Target, a BLUF domain protein from Sphaerotilaceae: MLVRLVYASRARRDLSPHDLQDIVRRSREHNTVEGITGLLCHTDGVFIQVLEGSREAVNVRYKRIVADERHDQCTLIAYEEIGERRFAGWSMGQVNLHRLNPALLLKYGETQKLDPFRMTGRALTTLFEELVTAGAIECH

Starting design, a 77-residue minibinder: KSKAREFLEVNEDEYPDYFRRNPEGRRLLDELMRLVDEGASDDEIERVGRRLAREMKKDEPGFEPGDFMWLLMTFLN

Predicted structure:
């Protein structure tokens, strides 16, 4: 049974570069081993994550994320059963502000700004897929 | 001190033997730190950062160039 979980959070103000590097490393290691695919993206101090995988693997991963003191204001945006994955692997998404199309943001959101706290999980996931295709998010 | 500069120092401290033994890596890290401190363009910082990441991957099999670049560019913004 495949699920997709979408959440957003804010980095703690006192989060050190060492802490963020550790989060990134552990995320790649854990997700690769557990067959979790998706995307971690960061913009304006907000982290947005899409996790795809087995129900058990995704639930365990999200529980660990919520328990991590280095995250603040974790908000579950969506949790749904899926028939297929949208992401082939695990990636770190880099937002390219020069390629960010405001009309595309308005198509899926309330404004021409990316605000994951005011978007449905389906809208946010579809937006990210389009931004990757358009080159506005570079995957690593 | 900027967060991008702090990140570069964390990376330096994580790979002390590499930077001691690799003059090109040392030169690239010093250049990158200077560009960050001077507020150089994101394009210049990215270019030098990619060169450093490529050099480090040659000698450090556990080094992830993509994660390094993601972290660097994240801390610039």
């Amino acid at each position: 049974m495949l699920v997709r979980l979408v959440y957003a959070s804010r980095a703690r103000r006192d989060l050190s570069p060492h802490d963020l590097q550790d989060i990134v490393r552990r995320s790649r290691e854990h997700n690769t081993v557990e067959g979790i695919t998706g995307l971690l993206c960061h913009t304006d101090g907000v982290f947005i994550q899409v996790l795809e995988g087995s129900r058990e693997a995704v639930n365990v991963r999200y529980k660990r994320i919520v328990a991590d003191e280095r995250h603040d204001q974790c908000t579950l945006i969506a949790y749904e059963e899926i028939g297929e994955r949208r992401f082939a692997g695990w990636s770190m998404g880099q937002v390219n502000l020069h390629r960010l199309n405001p009309a595309l943001l308005l198509k899926y959101g309330e404004t021409q700004k990316l605000d994951p706290f005011r978007m449905t999980g389906r809208a946010l996931t579809t937006l990210f897929e389009e931004l990757v295709t358009a080159g506005a998010i570079e995957c690593h | 001190k900027s967060k991008a500069r702090e990140f570069l120092e964390v990376n330096e401290d994580e790979y002390p033997d590499y930077f001691r033994r690799n003059p090109e890596g040392r030169r690239l890290l010093d250049e990158l730190m200077r560009l960050v401190d001077e507020g150089a363009s994101d394009d210049e910082i990215e270019r030098v950062g990619r060169r450093l990441a490529r050099e480090m991957k040659k000698d450090e099999p556990g080094f992830e160039p993509g994660d390094f670049m993601w972290l660097l560019m994240t801390f610039l913004n």

All structures and effects on binding described here were computed, not measured.

## Variant 1: V10F and D67N

The binder's V10, in helix 1, rested against the target's H18. D67, in helix 5, lay against the target's V24 and formed a salt bridge with R28. With V10F and D67N, the modelled interface deteriorated sharply. F10 reached the target's P17 as well as H18, while N67 added contact with M92 and held R28 by a hydrogen bond. Either the bulky ring or the lost charge may have been costly, but the two cannot be separated.

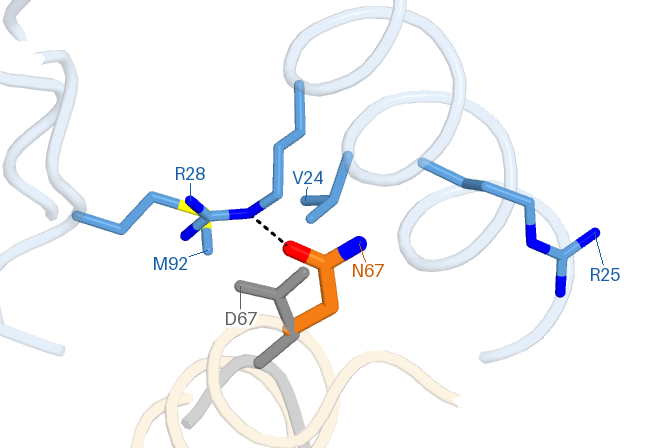
D67N beside the target's V24, R25, R28 and M92, with the old side chain gray, the new one orange and target residues blue. Here and below, any dashes link polar atoms that lie close in one sampled model; some don't hold up in repeat predictions, and the text doesn't count them.

## Variant 2: E64K and G66M

E64, in a binder loop, leaned on the target's R28, and G66, in helix 5, grazed H140. E64K with G66M was expected to give a much weaker binder. K64 made no lasting contact, M66 met the target's E138 and H140, and the binder moved, pulling D67 off the target's V24 and R28. Lysine may have been repelled by the arginine, or methionine may have needed room that glycine had not.

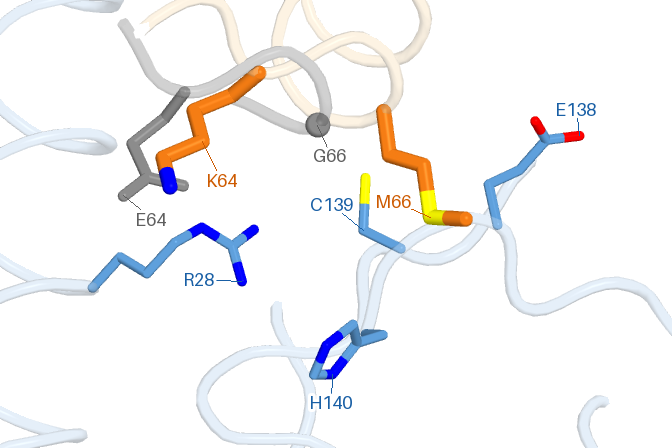
G66M and E64K with the target's R28, E138, C139 and H140.

## Variant 3: E6I, D67T, W70R and L71H

These mutations replaced E6, against the target's P17; D67, paired with R28; and W70 and L71, which together covered the target's L20 and V24. W70 also spanned the target's H42, M92 to Q94 and H140, hydrogen-bonding to the G93 backbone. Binding was predicted to weaken greatly, and the binder could not be placed reliably. Charged and polar side chains probably suited this largely nonpolar patch poorly.

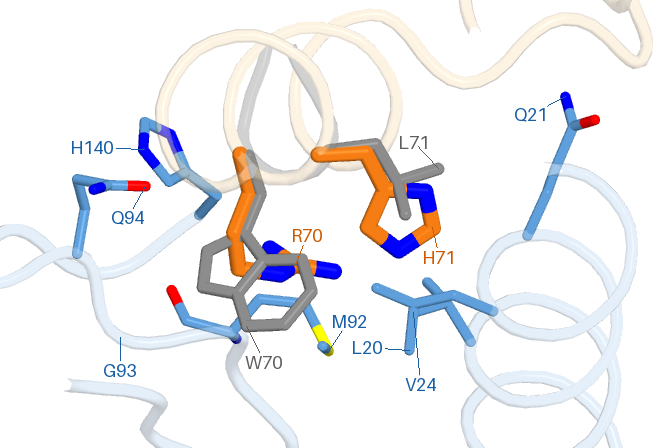
W70R and L71H, laid onto the earlier pose, near the target's L20, V24, M92 and G93.

## Variant 4: F7V and V10N

In the binder's helix 1, F7 touched the target's Q21 and V10 touched H18. After F7V and V10N, the modelled interface was essentially unchanged. Both new side chains only skimmed the target, while the binder's K3 gained contact with P17. Neither original residue seemed essential. The starting sequence remained the working design.

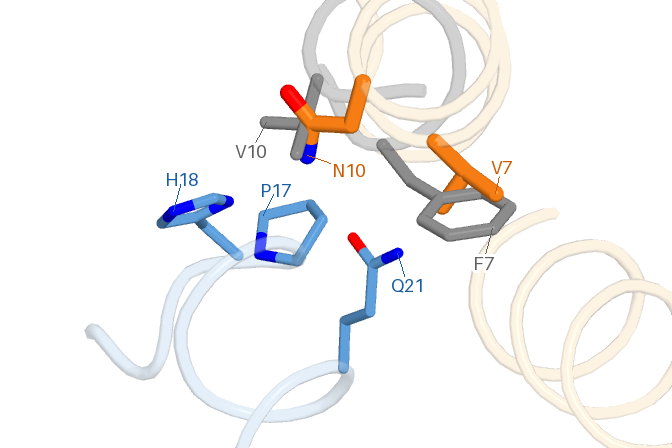
V10N and F7V with the target's P17, H18 and Q21.

## Variant 5: R50K and F75K

The binder's R50, in helix 4, brushed the target's E138 and H140, while F75, in helix 5, sat against P17 and L20. R50K with F75K was predicted to weaken binding severely, and no dependable arrangement emerged. The first mutation kept its charge, so the likelier cause was the second, which offered a charged amine to nonpolar partners.

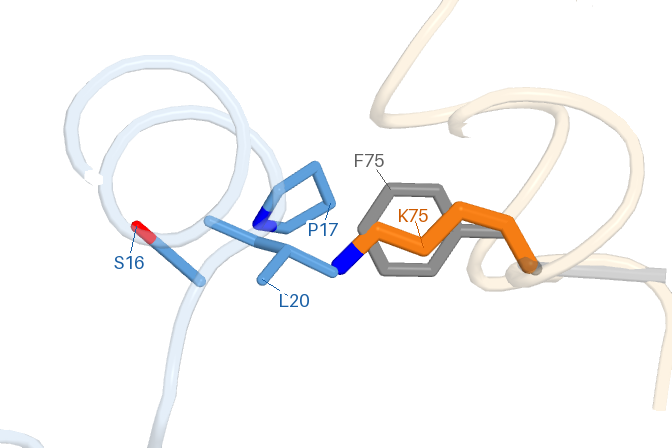
F75K, laid onto the earlier pose, beside the target's S16, P17 and L20.

## Variant 6: E6D, E14D, T74S and F75Y

The binder's E6 and F75 both touched the target's P17, with F75 also on L20. E14 bonded to the target's Q21 and R25, and T74 lay against H42. The variant carrying all four conservative mutations was expected to be a far weaker binder. D6 drew back from the target's P17, D14 kept R25 but lost Q21, and S74 traded H42 for a hydrogen bond to Q94. Y75 retained the old ring's partners. Small losses from shorter side chains may have added up.

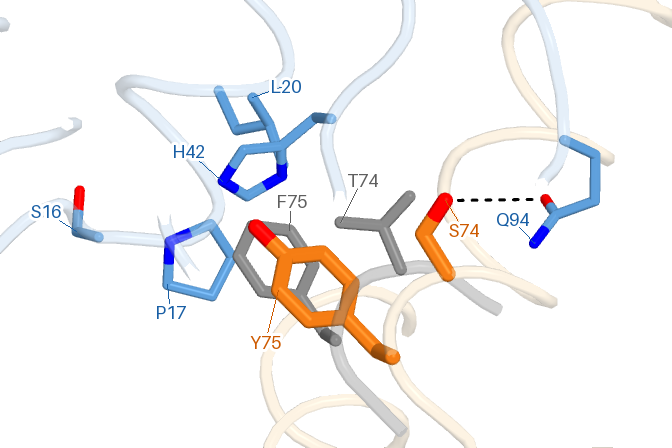
F75Y and T74S with the target's S16, P17, L20, H42 and Q94.

## Variant 7: G66P and F75H

Both mutations fell in helix 5, where G66 lay just within reach of the target's H140 and F75 covered P17 and L20. The modelled interface deteriorated badly, leaving the binder's position uncertain. Proline restricts the backbone, and histidine is smaller and more polar than phenylalanine, so either could have disturbed the seating of this helix.

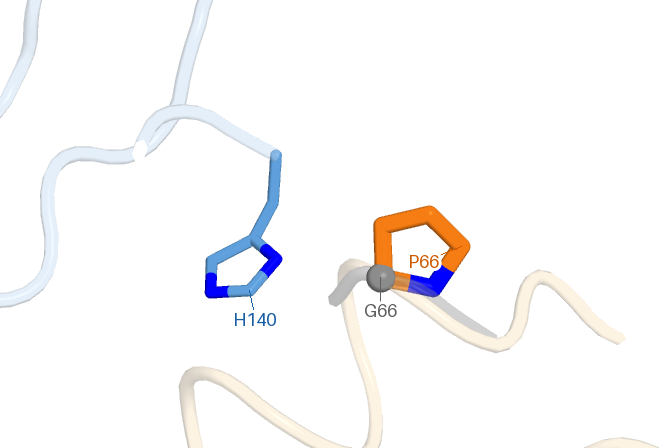
G66P, laid onto the earlier pose, near the target's H140.

## Variant 8: K3P, E6S, T74V and F75V

The binder's K3 hydrogen-bonded to the backbone of the target's L15, E6 and F75 met P17, and T74 met H42. These four mutations together were predicted to weaken binding considerably. V74 kept its partner, but P3, S6 and V75 only grazed the target's P17. The binder also slid, and W70 lost its hold on the target's M92 and G93. The smaller side chains probably left this end of the site poorly anchored.

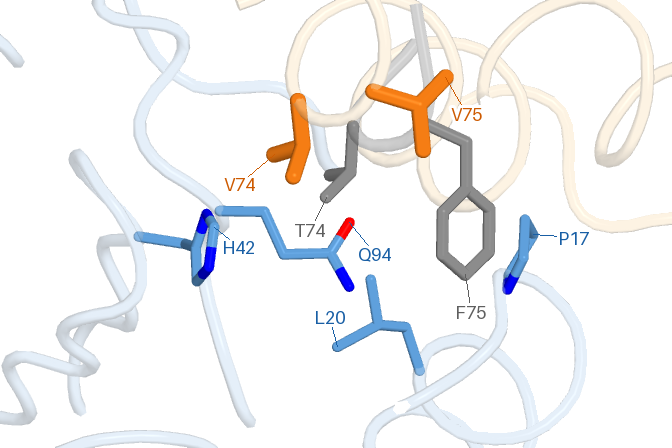
T74V and F75V with the target's P17, L20, H42 and Q94.

## Variant 9: V10L and W70F

V10 touched the target's H18, while W70 stretched from L20 and V24 across the target's strands, bonding to the G93 backbone. With V10L and W70F, the modelled interface improved, and this variant became the working design.

L10 reached the target's P17 as well as H18. F70 gave up the hydrogen bond but kept the target's V24, H42, M92 and G93 and added L40 and F47. The binder's R50 and M69 also engaged the target's H140. Closer nonpolar packing may explain the gain, though neither mutation can be credited alone.

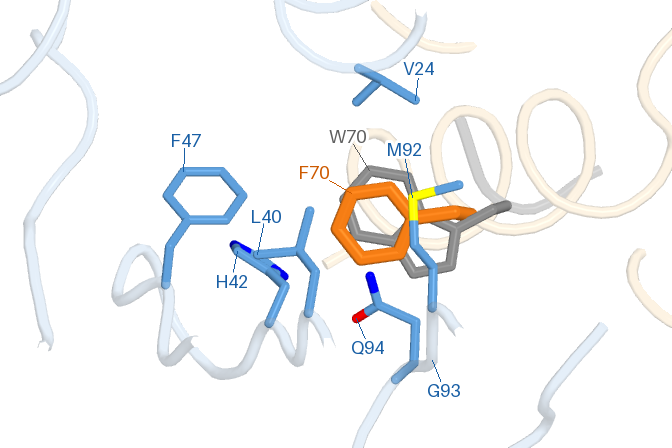
W70F among the target's V24, L40, H42, F47, M92, G93 and Q94.

## Variant 10: D67M and M73H

D67 held its salt bridge to the target's R28, and M73, further along helix 5, rested on Q94. D67M with M73H left predicted binding about level with the working design, so neither was kept. M67 lay against the target's V24, R25 and M92, and H73 added a hydrogen bond to the V95 backbone. The salt bridge thus appeared replaceable, perhaps because these contacts made up for it.

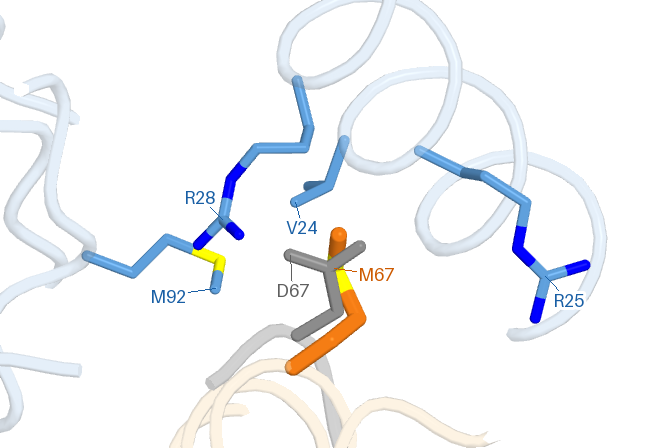
D67M with the target's V24, R25, R28 and M92.

## Variant 11: Y15L, R50Y, D67Q and N77Y

The binder's loop residues Y15 and N77 lay at the fringe, Y15 near the target's R25 and N77 near H42 and Q94. R50 hydrogen-bonded to the target's H140, and D67 paired with R28. This combination was expected to be a much weaker binder, and it found no trustworthy placement. Losing both polar links while adding bulky rings may have been too much, but no single cause stood out.

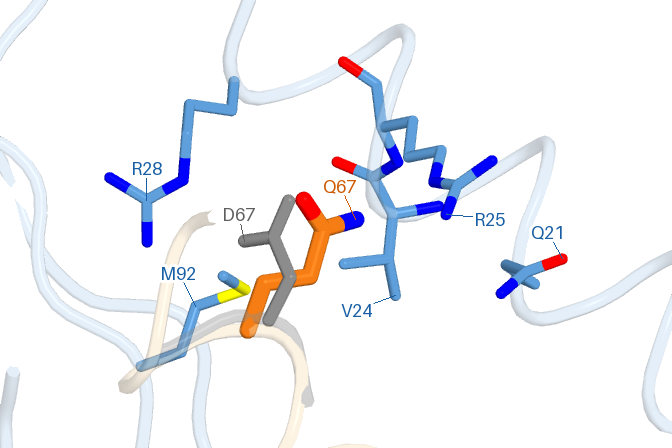
D67Q, laid onto the earlier pose, near the target's V24, R25, R28 and M92.

## Variant 12: F70M and M73L

F70 filled the patch around the target's L40, H42 and F47, and M73 touched Q94. F70M with M73L was predicted to weaken binding. M70 kept most of the ring's partners but lost the target's G93, L73 stayed on Q94, and the binder's R50 and M69 let go of H140. A flexible chain may fill this patch less well than a flat ring, although M73L could have contributed.

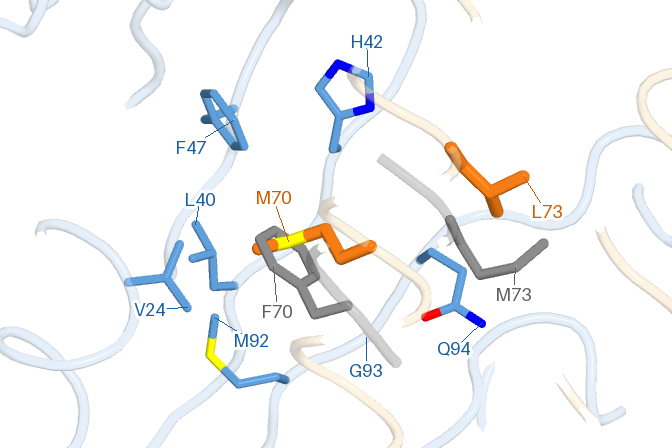
F70M and M73L with the target's V24, L40, H42, F47, M92, G93 and Q94.

## Variant 13: F7R, D67T, F70W and N77S

The binder's F7 and N77 made only glancing contacts, near the target's P17 and H42 respectively. D67 paired with the target's R28, and F70 lay against its strands. With all four mutated, the modelled interface deteriorated drastically and no binding mode could be trusted. Tryptophan had fitted at 70 before, so suspicion fell more on the others, such as threonine at 67, which is short, uncharged and poor at forming helices.

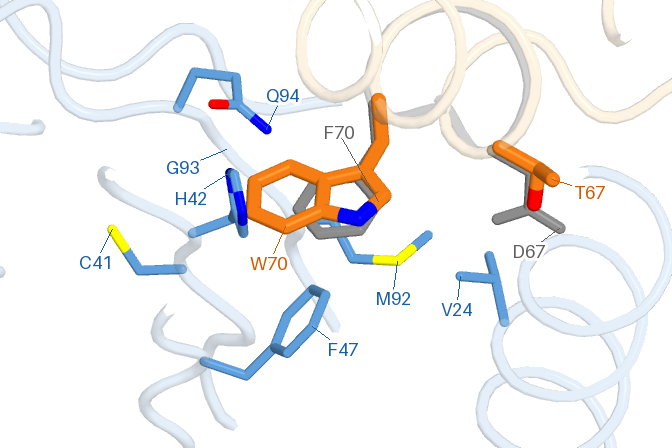
F70W and D67T, laid onto the earlier pose, near the target's V24, H42, F47 and M92.

## Variant 14: D43E and F70W

D43, in the binder's helix 4, had no regular partner on the target, whereas F70 contacted the target's V24, L40, H42, F47, M92 and G93. D43E with F70W was expected to bind about as well as the working design, which was retained. E43 stayed clear of the target, and W70 recovered its original contacts, including the hydrogen bond to G93. Either ring seemed to serve, hinting that V10L had mattered in variant 9.

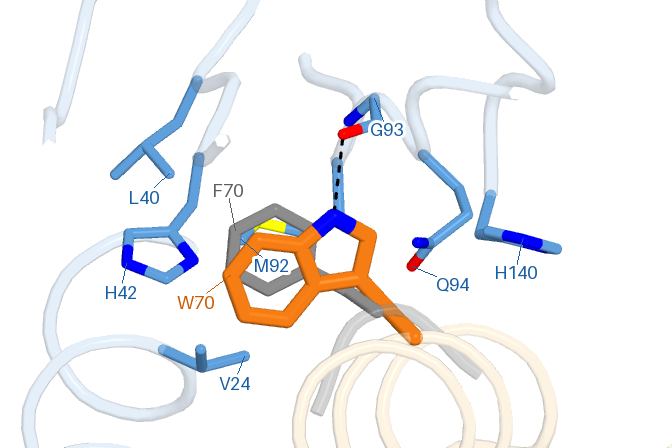
F70W with the target's V24, L40, H42, M92, G93, Q94 and H140.

## Variant 15: E6N, E14D, R50K and D67P

The binder's E6 touched the target's P17, E14 and D67 formed salt bridges with R25 and R28, and R50 bonded to H140. Together these mutations were predicted to weaken binding greatly, and the complex could not be modelled with confidence. Proline at 67 was a plausible cause, since it removed a charge and could distort helix 5, but the other mutations may have shared the blame.

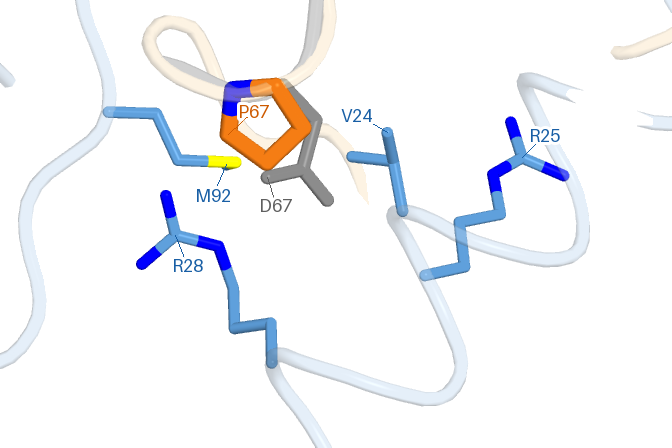
D67P, laid onto the earlier pose, beside the target's V24, R25, R28 and M92.

## Variant 16: N11Q, D13E, M69A and M73N

N11 and D13, in helix 1, had no persistent contact with the target. In helix 5, M69 touched the target's H140 and M73 touched Q94. The variant with these four mutations was expected to be a stronger binder, and it became the working design.

Q11 hydrogen-bonded to the target's Q21, E13 remained free, and A69 and N73 kept their predecessors' partners. The binder's E14 and Y15 also gained hydrogen bonds to the target's Q21 and R25, respectively, while R50 lost its bond to H140. Glutamine's longer reach may have helped knit this polar network, though no mutation was tested alone.

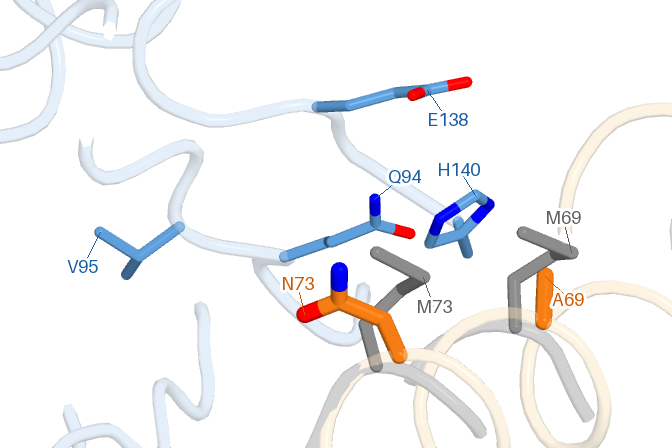
M73N and M69A with the target's Q94, V95, E138 and H140.

## Variant 17: M33K and D42H

Neither M33, in the binder's helix 3, nor D42, in helix 4, made sustained contact with the target. With M33K and D42H, the modelled interface deteriorated. The new residues also stayed out of contact, yet the binder's Y15, E46 and E64 lost polar links to the target's R25, Q94 and R28. Direct contacts do not explain this; the binder's own packing or charge balance may have changed.

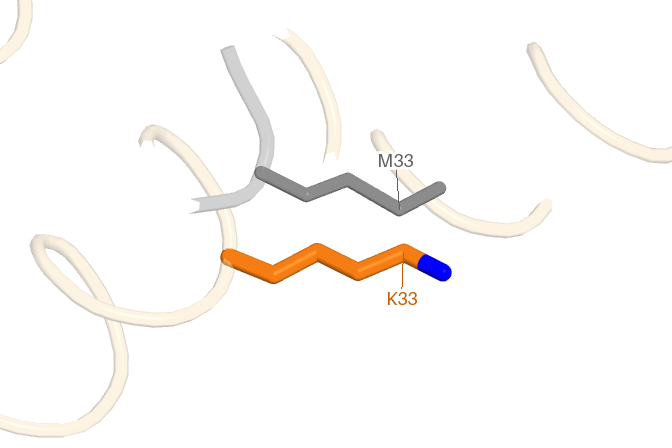
M33K, with no target residue close enough to be drawn.

## Variant 18: Q11E, Y15F, F70I and T74D

The binder's Q11 and Y15 hydrogen-bonded to the target's Q21 and R25. F70 lay against the target's strands, and T74 touched L20 and H42. These mutations were predicted to weaken binding steeply, leaving no credible placement. Phenylalanine lacks tyrosine's hydroxyl, isoleucine offers no flat ring, and aspartate would bring a charge next to the target's L20, so several losses may have combined.

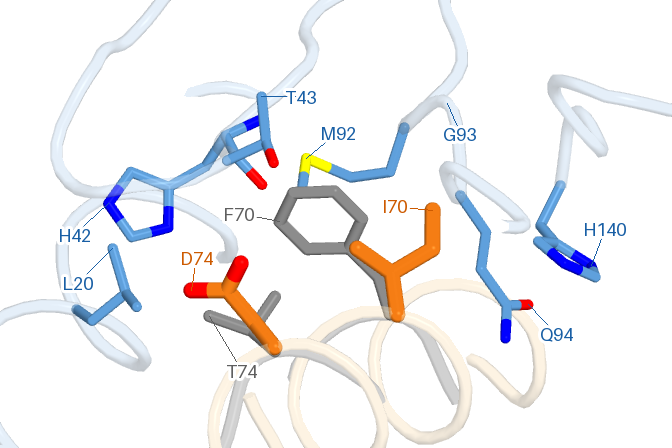
F70I and T74D, laid onto the earlier pose, near the target's L20, H42, M92 and G93.

## The final design

Variant 16 was the best design overall, carrying V10L, N11Q, D13E, M69A, W70F and M73N. Its interface was modelled with confidence, and it was expected to be a stronger binder than the starting design.

Final sequence: KSKAREFLELQEEEYPDYFRRNPEGRRLLDELMRLVDEGASDDEIERVGRRLAREMKKDEPGFEPGDFAFLLNTFLN

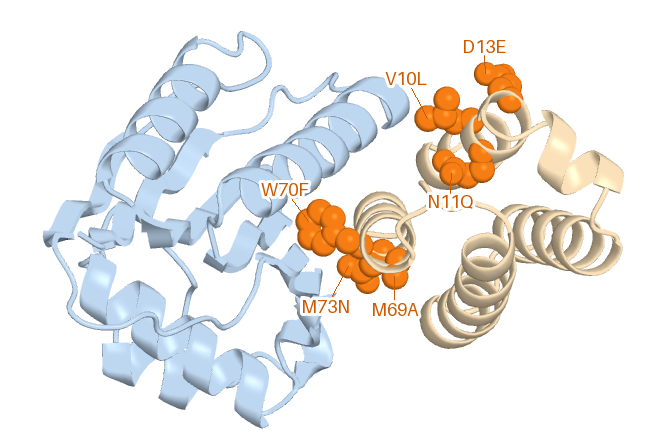
The final complex, with the target pale blue, the binder pale orange and side chains that differ from the start as orange spheres.

## What this target wants

The predictions favored an aromatic anchor at binder position 70, either phenylalanine or tryptophan, against the target's V24, H42, M92 and G93. Around it, helix 5 did best with L71, T74 and F75 covering the target's L20 and its neighbors. Every variant that replaced F75 fared much worse, although each carried other mutations too.

Along helix 1, the predictions favored leucine at 10, against the target's H18, and side chains long enough to reach Q21 and R25, as Q11, E14 and nearby Y15 did. Acidic residues at 64 and 67 complemented the target's R28, though methionine at 67 was tolerated alongside M73H. Binder positions 69 and 73 accepted smaller side chains.

The predictions argued against charges on the nonpolar patch, proline in helix 5, a positive residue facing the target's R28, and shortening several contact residues at once. Even mutations away from the interface could weaken predicted binding.